Mutants of a minibinder for a Streptomyces I36-family protein

The target is a peptidase inhibitor family I36 protein from an unclassified Streptomyces; the sequence shown may be one domain of it.

Target sequence: MITDKGSPILKFRARVATAVSAAMALVGAGTAAPTASAAEGCPPGQLCLYRVGNYIDMRFQTGTAKGRRNLHKYYLSTTTGQIASYRNNMSVSVKLWQKSVTWQETGAIRPDGHSSDSASNPAFRRADFVCTGGALPPANWPNL

The binder is a 63-residue minibinder whose two helices face the target.

Starting binder sequence: QSALEKLLDEREVRYADKWDKLIGGDEDGNKKYSKKEQAKIDKYEKAFNDFLIAKKAILAALQ

Predicted complex (target, then binder):
């Protein structure tokens, strides 16, 4: 019956010949099966950052295990918004960085870490970059 | 959020997006730049920083 494979699939066609729900068969947002969608719309293996608490207004999502991410382009930076909730469904740590004269590592998100309300923590309100998997922020980011 | 603050935020986002394109999406932080590329990056980073300073001053003046 429910053969949740977590992928939007062609193999479903292989048994479409049965007397069944043709119209509901194939859309990626299926029939409430145990889908690949993770809690709060954050897929497995992804980091998800939200501008509003309770996992509302996702502004950034990545599956890249090692990289640096400029929060200013996603309305998540200290001067454009904040990270007000998050889910780290990756297996790597995420670091929060703020630049003043020098880069300061002000916070972190552990693997499997999540919060419905991170805005009370200054590290999540004041970050300029998030860096996954030990990546470092850019050397030449503007000094404020 | 006032309309002016929203417009300044949108402009900041555009600056940040263009900065990322200019540095070539160096997600690991290991990319090296030619002398020409570095000069262009430095000039743009200064313009971006000047904008951020101006934005802060504008918003403070409108409190």

The site has two characters. One part is polar and positively charged: Lys66, Arg68, Asn70, His72 and Lys73, with Tyr75, Ser77, Thr79 and Thr80 nearby. The other is a loop surface running from Leu136 and Pro138 through Asn140, Trp141, Pro142 and Asn143 to Leu144. In the starting design, helix 1 of the binder lies mainly over the first part and reaches Trp141 through Trp19, while helix 2 covers much of the loop surface. No laboratory measurements stand behind what follows: the structures and the effects on binding are all computed. Each mutant is compared with the running best, which at first is the starting design.

Does the pair of changes I23L and A47E, one in each helix, render the binder less effective at binding the target?

Prediction: no, more effective. The old Ile23 only grazes the target's Arg68, and Leu23 has no steady contact at all; neither Ala47 nor Glu47 touches the target. Nearby, the binder's Trp19 gains Asn140 but loses Phe129 and Pro138, and Glu45 gains Pro142. These contacts do not account for the improvement, and the two changes cannot be credited separately. Both are carried forward.

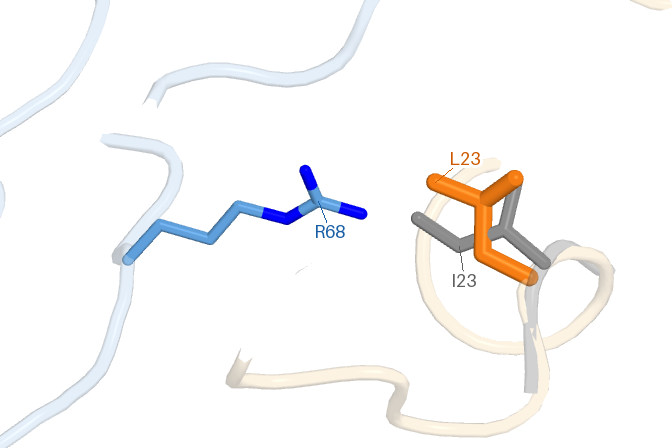
Close-up of I23L, with the old side chain in gray, the new one in orange and the target's Arg68 in blue. Throughout, dashed lines are the polar contacts of just the one model drawn; the text goes by what most predictions agree on, which may be fewer bonds.

Evaluate the effect of A16P together with D17E, neighbours in helix 1, on the affinity of the binder for the target.

Prediction: affinity decreases, by a large margin. In the running best, Ala16 sits against the target's His72 and Lys73, and Asp17 lightly touches Lys73. With both changes the model no longer places the binder with confidence. Proline fits poorly inside a helix, which may be the cause, but the pair was not separated. The running best stands.

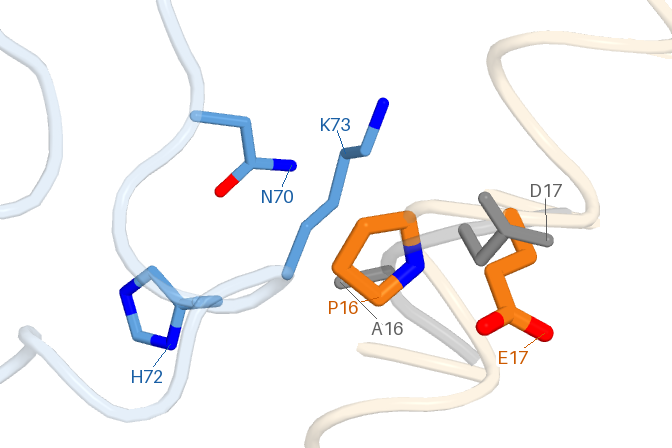
Close-up of A16P and D17E laid onto the earlier design's pose, near the target's Asn70, His72 and Lys73.

Classify the effect of E12M, in helix 1, on interface affinity: enhancing, neutral, or detrimental?

Prediction: detrimental, strongly so. Glu12 hydrogen-bonds to the target's His72 and Thr79 and rests against Thr80. The Met12 mutant has no reliable predicted placement. Methionine is nonpolar and cannot replace those hydrogen bonds, a likely reason for the loss. Glu12 is kept.

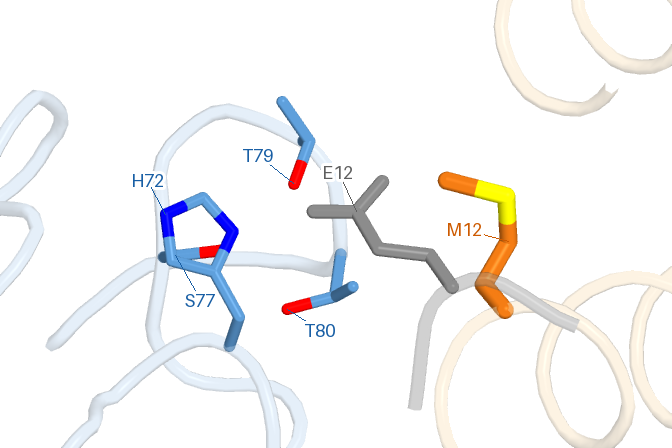
Close-up of E12M with the target's His72, Ser77, Thr79 and Thr80.

Does E12S render the binder less effective at binding the target?

Prediction: yes, much less effective. The same hydrogen bonds to the target's His72 and Thr79 are at stake, and again the modelled complex loses its definition. Serine is polar, but it is shorter than glutamate and uncharged, so polarity alone seems not to be enough here. The running best is unchanged.

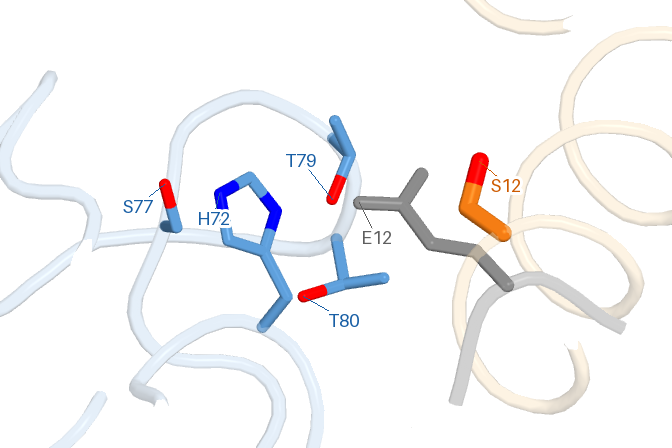
Close-up of E12S with the target's His72, Ser77, Thr79 and Thr80.

Evaluate the effect of D20T, in helix 1, on the affinity of the binder for the target.

Prediction: affinity decreases, and the drop is large. Asp20 forms a salt bridge with the target's Lys73. Threonine has no charge to offer that lysine, which probably explains why the mutant has no dependable pose. Asp20 stays.

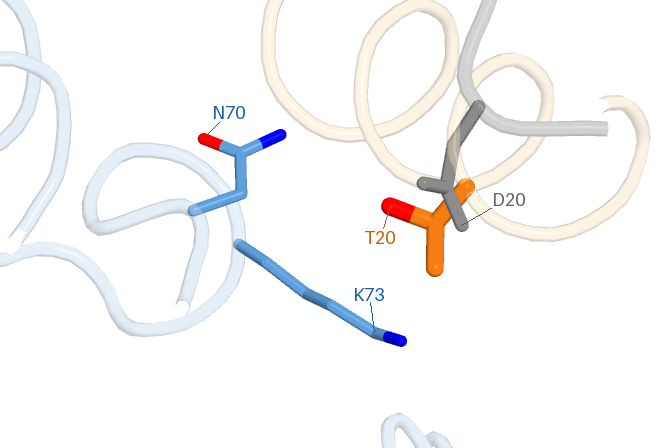
Close-up of D20T with the target's Asn70 and Lys73.

Classify the effect of D17V combined with D20N, both in helix 1, on interface affinity: enhancing, neutral, or detrimental?

Prediction: detrimental, by a wide margin. Asp17 touches the target's Lys73 only lightly in the running best, while Asp20 holds it in a salt bridge. The double mutant removes both negative charges beside this lysine, and the predicted binding arrangement becomes uncertain. Lost charge pairing is the likely reason, though the pair does not show how much each change contributes. Neither is kept.

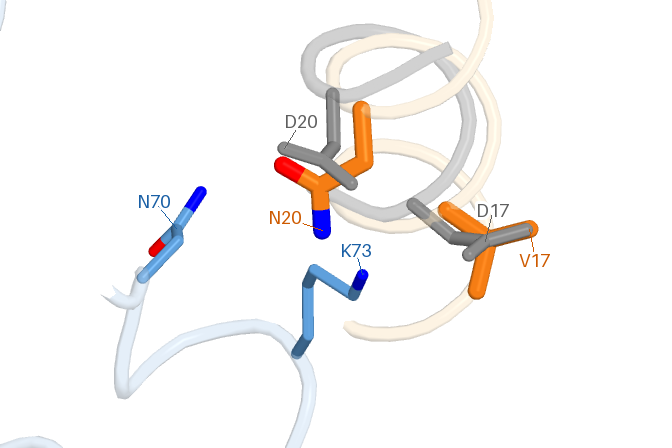
Close-up of D17V and D20N laid onto the earlier design's pose, near the target's Asn70 and Lys73.

Does K55Y, in helix 2, render the binder less effective at binding the target?

Prediction: yes, far less effective. The side chain of Lys55 hydrogen-bonds to the backbone of the target's Thr79. With Tyr55 the model cannot settle on a pose. Tyrosine also carries a polar group, but it is a bulky aromatic without lysine's charge, and it appears to be a poor substitute. The running best keeps Lys55.

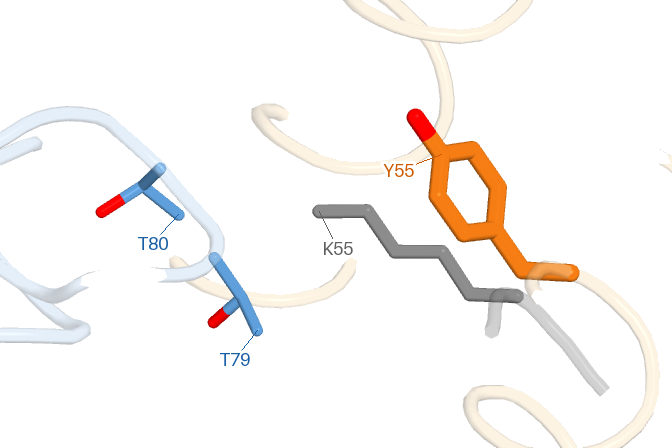
Close-up of K55Y laid onto the earlier design's pose, near the target's Thr79 and Thr80.

Evaluate the effect of I41M, in helix 2, on the affinity of the binder for the target.

Prediction: affinity decreases. Ile41 just brushes the target's Asn140, whereas Met41 lies firmly against it. Elsewhere, the binder's Asp17 gains a salt bridge with Lys73 and its Asp28 gains contact with Lys66. The interface therefore looks richer while the outcome is poorer, and the contacts do not explain why. Ile41 is retained.

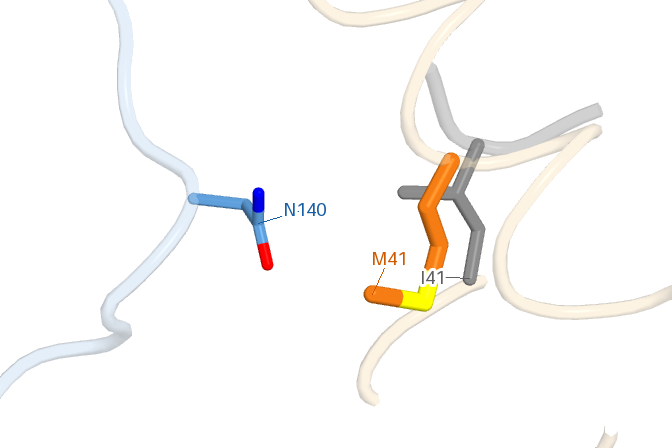
Close-up of I41M with the target's Asn140.

Classify the effect of D17Q, in helix 1, on interface affinity: enhancing, neutral, or detrimental?

Prediction: detrimental. Asp17 has only a light contact with the target's Lys73, and Gln17 makes a fuller one. Glutamine is neutral, however, so the extra contact comes without a charge opposite to the lysine's, which may be why the mutant falls behind. Asp17 remains.

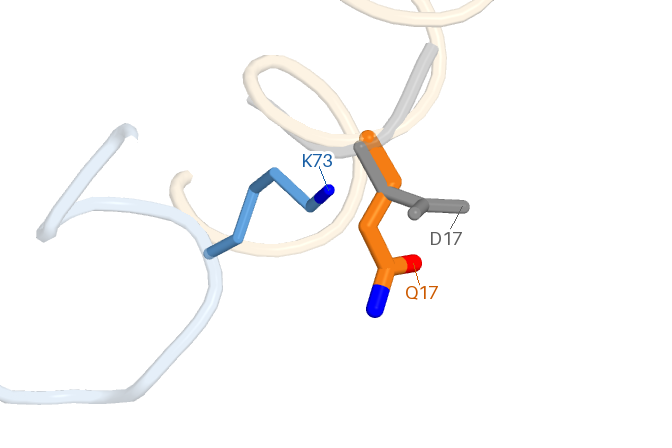
Close-up of D17Q with the target's Lys73.

Does W19L, in helix 1, render the binder less effective at binding the target?

Prediction: no, more effective. Trp19 lies against the target's Asn140 and Trp141; Leu19 keeps only Trp141. Around it, the binder's Ala16 gains a backbone hydrogen bond to Asn70, and both Ala16 and Leu23 reach Trp141, while Ala16 and Asp20 lose their packing against Lys73. A smaller side chain may let its neighbours sit closer to Trp141. W19L joins the running best.

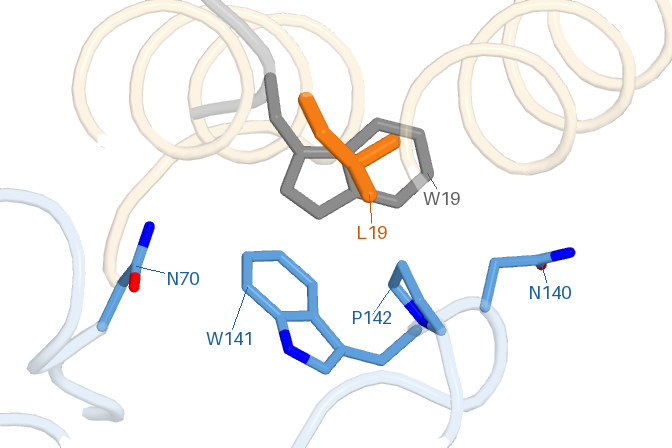
Close-up of W19L with the target's Asn70, Asn140, Trp141 and Pro142.

Evaluate the effect of Q38M, in helix 2, on the affinity of the binder for the target.

Prediction: affinity decreases. Gln38 hydrogen-bonds to the target's Asn140, and Met38 scarcely reaches it. A nonpolar side chain cannot replace that hydrogen bond, which plausibly accounts for the loss. Gln38 is kept.

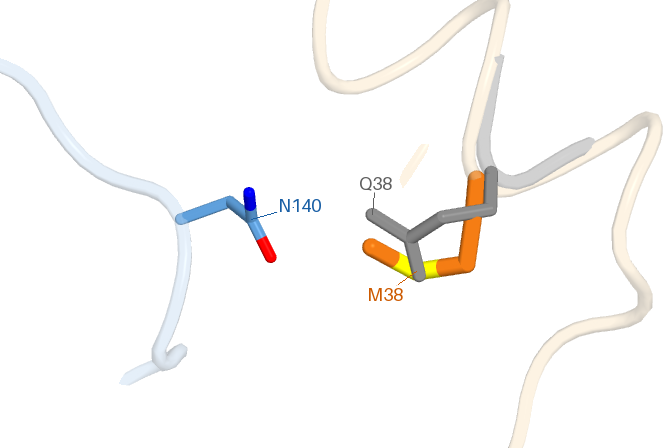
Close-up of Q38M with the target's Asn140.

Classify the effect of E12Y on interface affinity: enhancing, neutral, or detrimental?

Prediction: detrimental, again strongly. Glu12 still hydrogen-bonds to the target's His72 and Thr79, and the Tyr12 mutant has no trustworthy pose. Methionine, serine and tyrosine differ in size and polarity, but all three lack glutamate's negative charge, so that charge is probably part of what the position needs. The running best does not change.

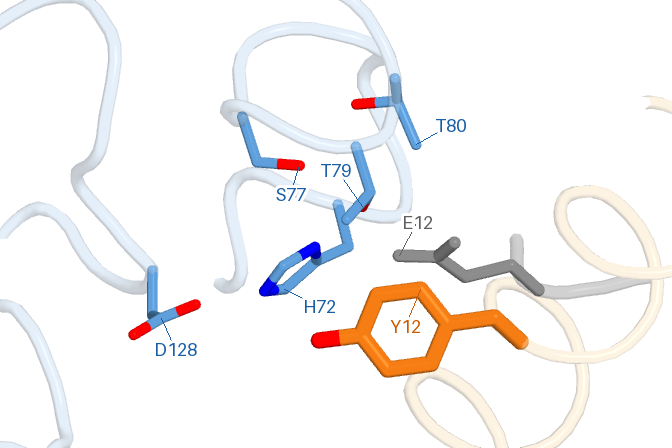
Close-up of E12Y with the target's His72, Ser77, Thr79, Thr80 and Asp128.

Does E45D, in helix 2, render the binder less effective at binding the target?

Prediction: yes, much less effective. Glu45 hydrogen-bonds to the target's Asn140 and to the backbone of Trp141, and lies against Asn140, Trp141 and Pro142. Aspartate keeps the charge but is shorter, and confidence in the complex disappears. Length seems to matter here as well as charge. Glu45 stays.

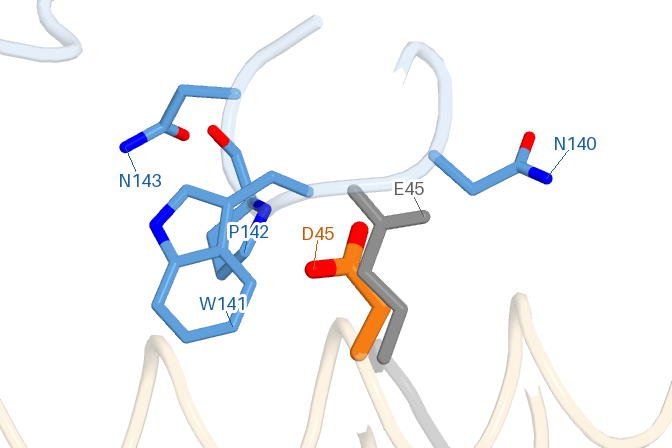
Close-up of E45D with the target's Asn140, Trp141, Pro142 and Asn143.

Evaluate the effect of L19M, in helix 1, on the affinity of the binder for the target.

Prediction: affinity increases, by a large step. Leu19 touches the target's Trp141, and Met19 covers both Trp141 and Asn140. Nearby, the binder's Ala16 regains Lys73 but gives up Trp141, Asp20 gains a hydrogen bond to Asn70, and Asn49 gains one to the backbone of Asn143. Methionine is nonpolar like leucine but longer and more flexible, which may suit this surface. Met19 is carried forward.

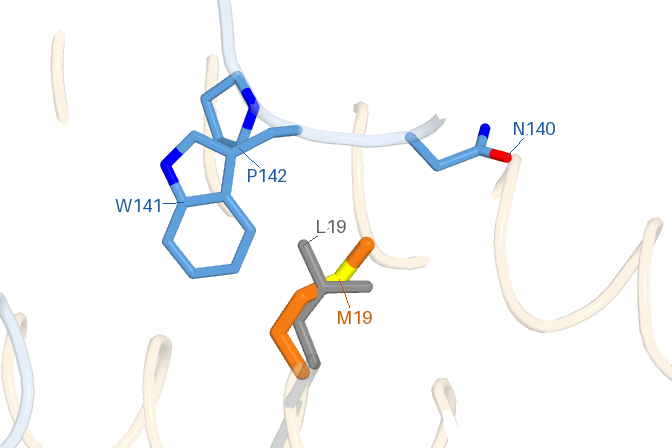
Close-up of L19M with the target's Asn140, Trp141 and Pro142.

Classify the effect of G29T, in the loop between the helices, on interface affinity: enhancing, neutral, or detrimental?

Prediction: neutral. Gly29 skims the target's Arg68 and Leu136, and Thr29 settles against both and against Ala135. The added contact brings no clear gain, so it may count for little at this edge. The running best keeps Gly29.

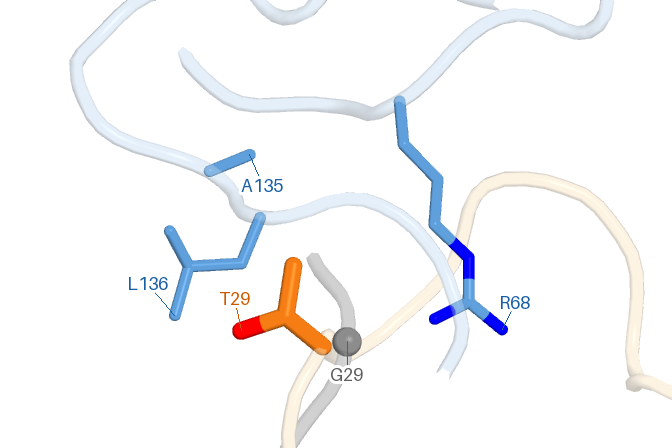
Close-up of G29T with the target's Arg68, Ala135 and Leu136.

Does K55L render the binder less effective at binding the target?

Prediction: yes, far less effective. Lys55's side chain hydrogen-bonds to the backbone of the target's Thr79, and leucine has no polar group to do so. No confident placement survives the change. Leucine and the earlier tyrosine both lack lysine's positive charge, which fits the two losses. Lys55 is retained.

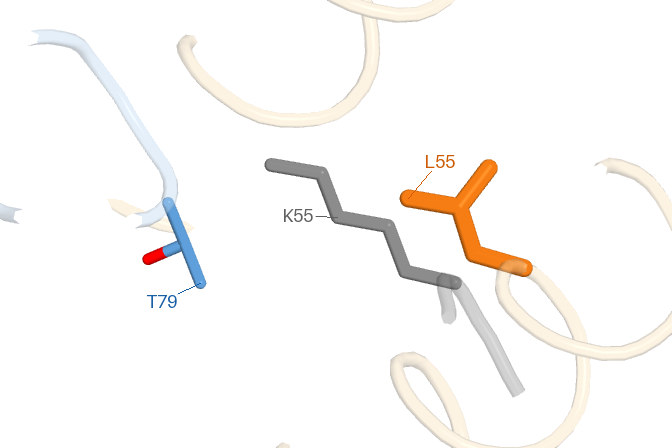
Close-up of K55L laid onto the earlier design's pose, near the target's Thr79.

Evaluate the effect of E45Q on the affinity of the binder for the target.

Prediction: affinity decreases, though less severely than with E45D. Gln45 keeps the hydrogen bonds to the target's Asn140 and to the backbone of Trp141, but loses its contact with Pro142. Asp26 in the binder's loop gains a backbone-to-backbone hydrogen bond with Arg68. Glutamine is about as long as glutamate but uncharged, so the charge itself probably contributes. Glu45 remains.

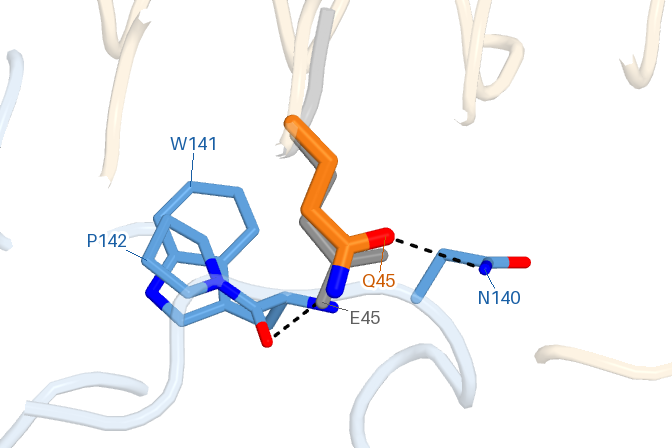
Close-up of E45Q with the target's Asn140, Trp141 and Pro142.

Classify the effect of D20H on interface affinity: enhancing, neutral, or detrimental?

Prediction: detrimental, and severely. Asp20 now hydrogen-bonds to the target's Asn70 as well as forming its salt bridge with Lys73. Histidine lacks the negative charge that pairs with the lysine, as threonine and asparagine did, and the pose is again unreliable. Asp20 stays.

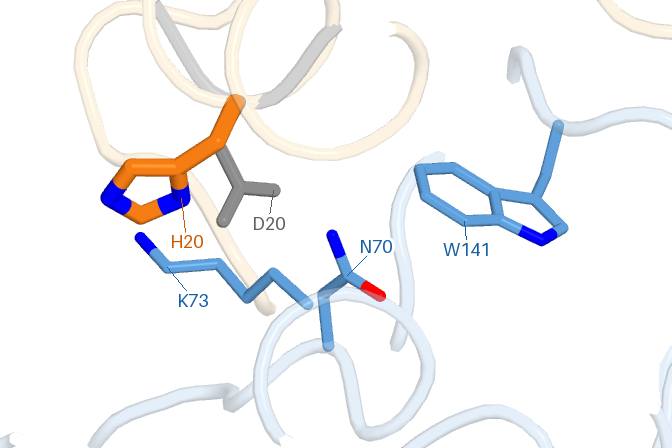
Close-up of D20H laid onto the earlier design's pose, near the target's Asn70, Lys73 and Trp141.

Does D26E, in the loop, render the binder less effective at binding the target?

Prediction: no; equally effective. Asp26 barely meets the target's Arg68, while Glu26 gains salt bridges with Arg69 and Lys73 and a hydrogen bond to Tyr74. Against that, it brings its negative charge near the target's Asp4, and the binder's Asp20 loses its hydrogen bond to Asn70. These gains and costs may cancel. The running best keeps Asp26.

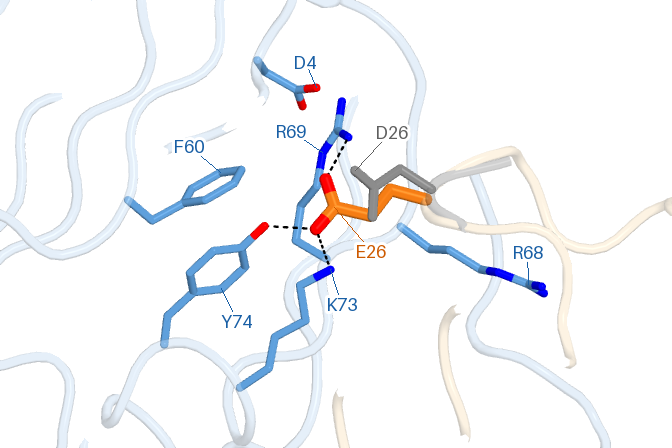
Close-up of D26E with the target's Asp4, Phe60, Arg68, Arg69, Lys73 and Tyr74.

The overall best is therefore the design carrying I23L, A47E and W19M, the last reached by way of leucine. It is predicted to bind far better than the starting design.

Final binder sequence: QSALEKLLDEREVRYADKMDKLLGGDEDGNKKYSKKEQAKIDKYEKEFNDFLIAKKAILAALQ

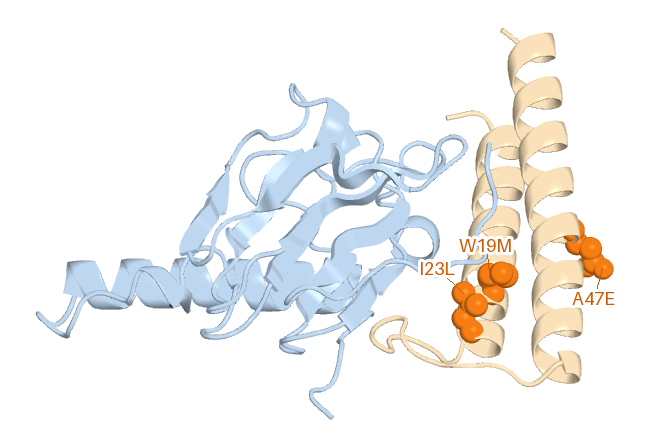
The whole final complex, with the target in pale blue, the binder in pale orange and the side chains that differ from the start as orange spheres.

What does this target want from a binder? Beside Lys73, the predictions favor negative charge on helix 1. Asp20 is the clearest case, since every replacement there fares far worse, although asparagine was tried only alongside D17V. Asp17 also appears to matter: neutral glutamine alone is predicted to weaken binding. Glu12, facing His72 and Thr79, tolerates none of the three uncharged residues tried.

On helix 2, the predictions favor a side chain at position 45 with both the length and the charge of glutamate, a polar glutamine at 38 to meet Asn140, and a lysine at 55 to reach the backbone of Thr79. Against Trp141 and Asn140, position 19 does best with a flexible, nonpolar methionine; leucine is predicted to be better than tryptophan there, and methionine much better than leucine. Phe48 and Leu52 also cover the Trp141 to Leu144 stretch in the final model, but they were never varied, so their importance is untested.

The things to avoid are neutral replacements for the acids near Lys73 and His72, a shortened acid at 45, and nonpolar replacements at 38 and 55. Proline at 16 is also best avoided, with the caution that it was tried only together with D17E. The benefit of I23L and A47E belongs to the pair and remains unexplained. Finally, added contact is a weak guide by itself: I41M and D17Q touch more of the target yet are predicted to be worse, and G29T and D26E gain contacts for no clear benefit.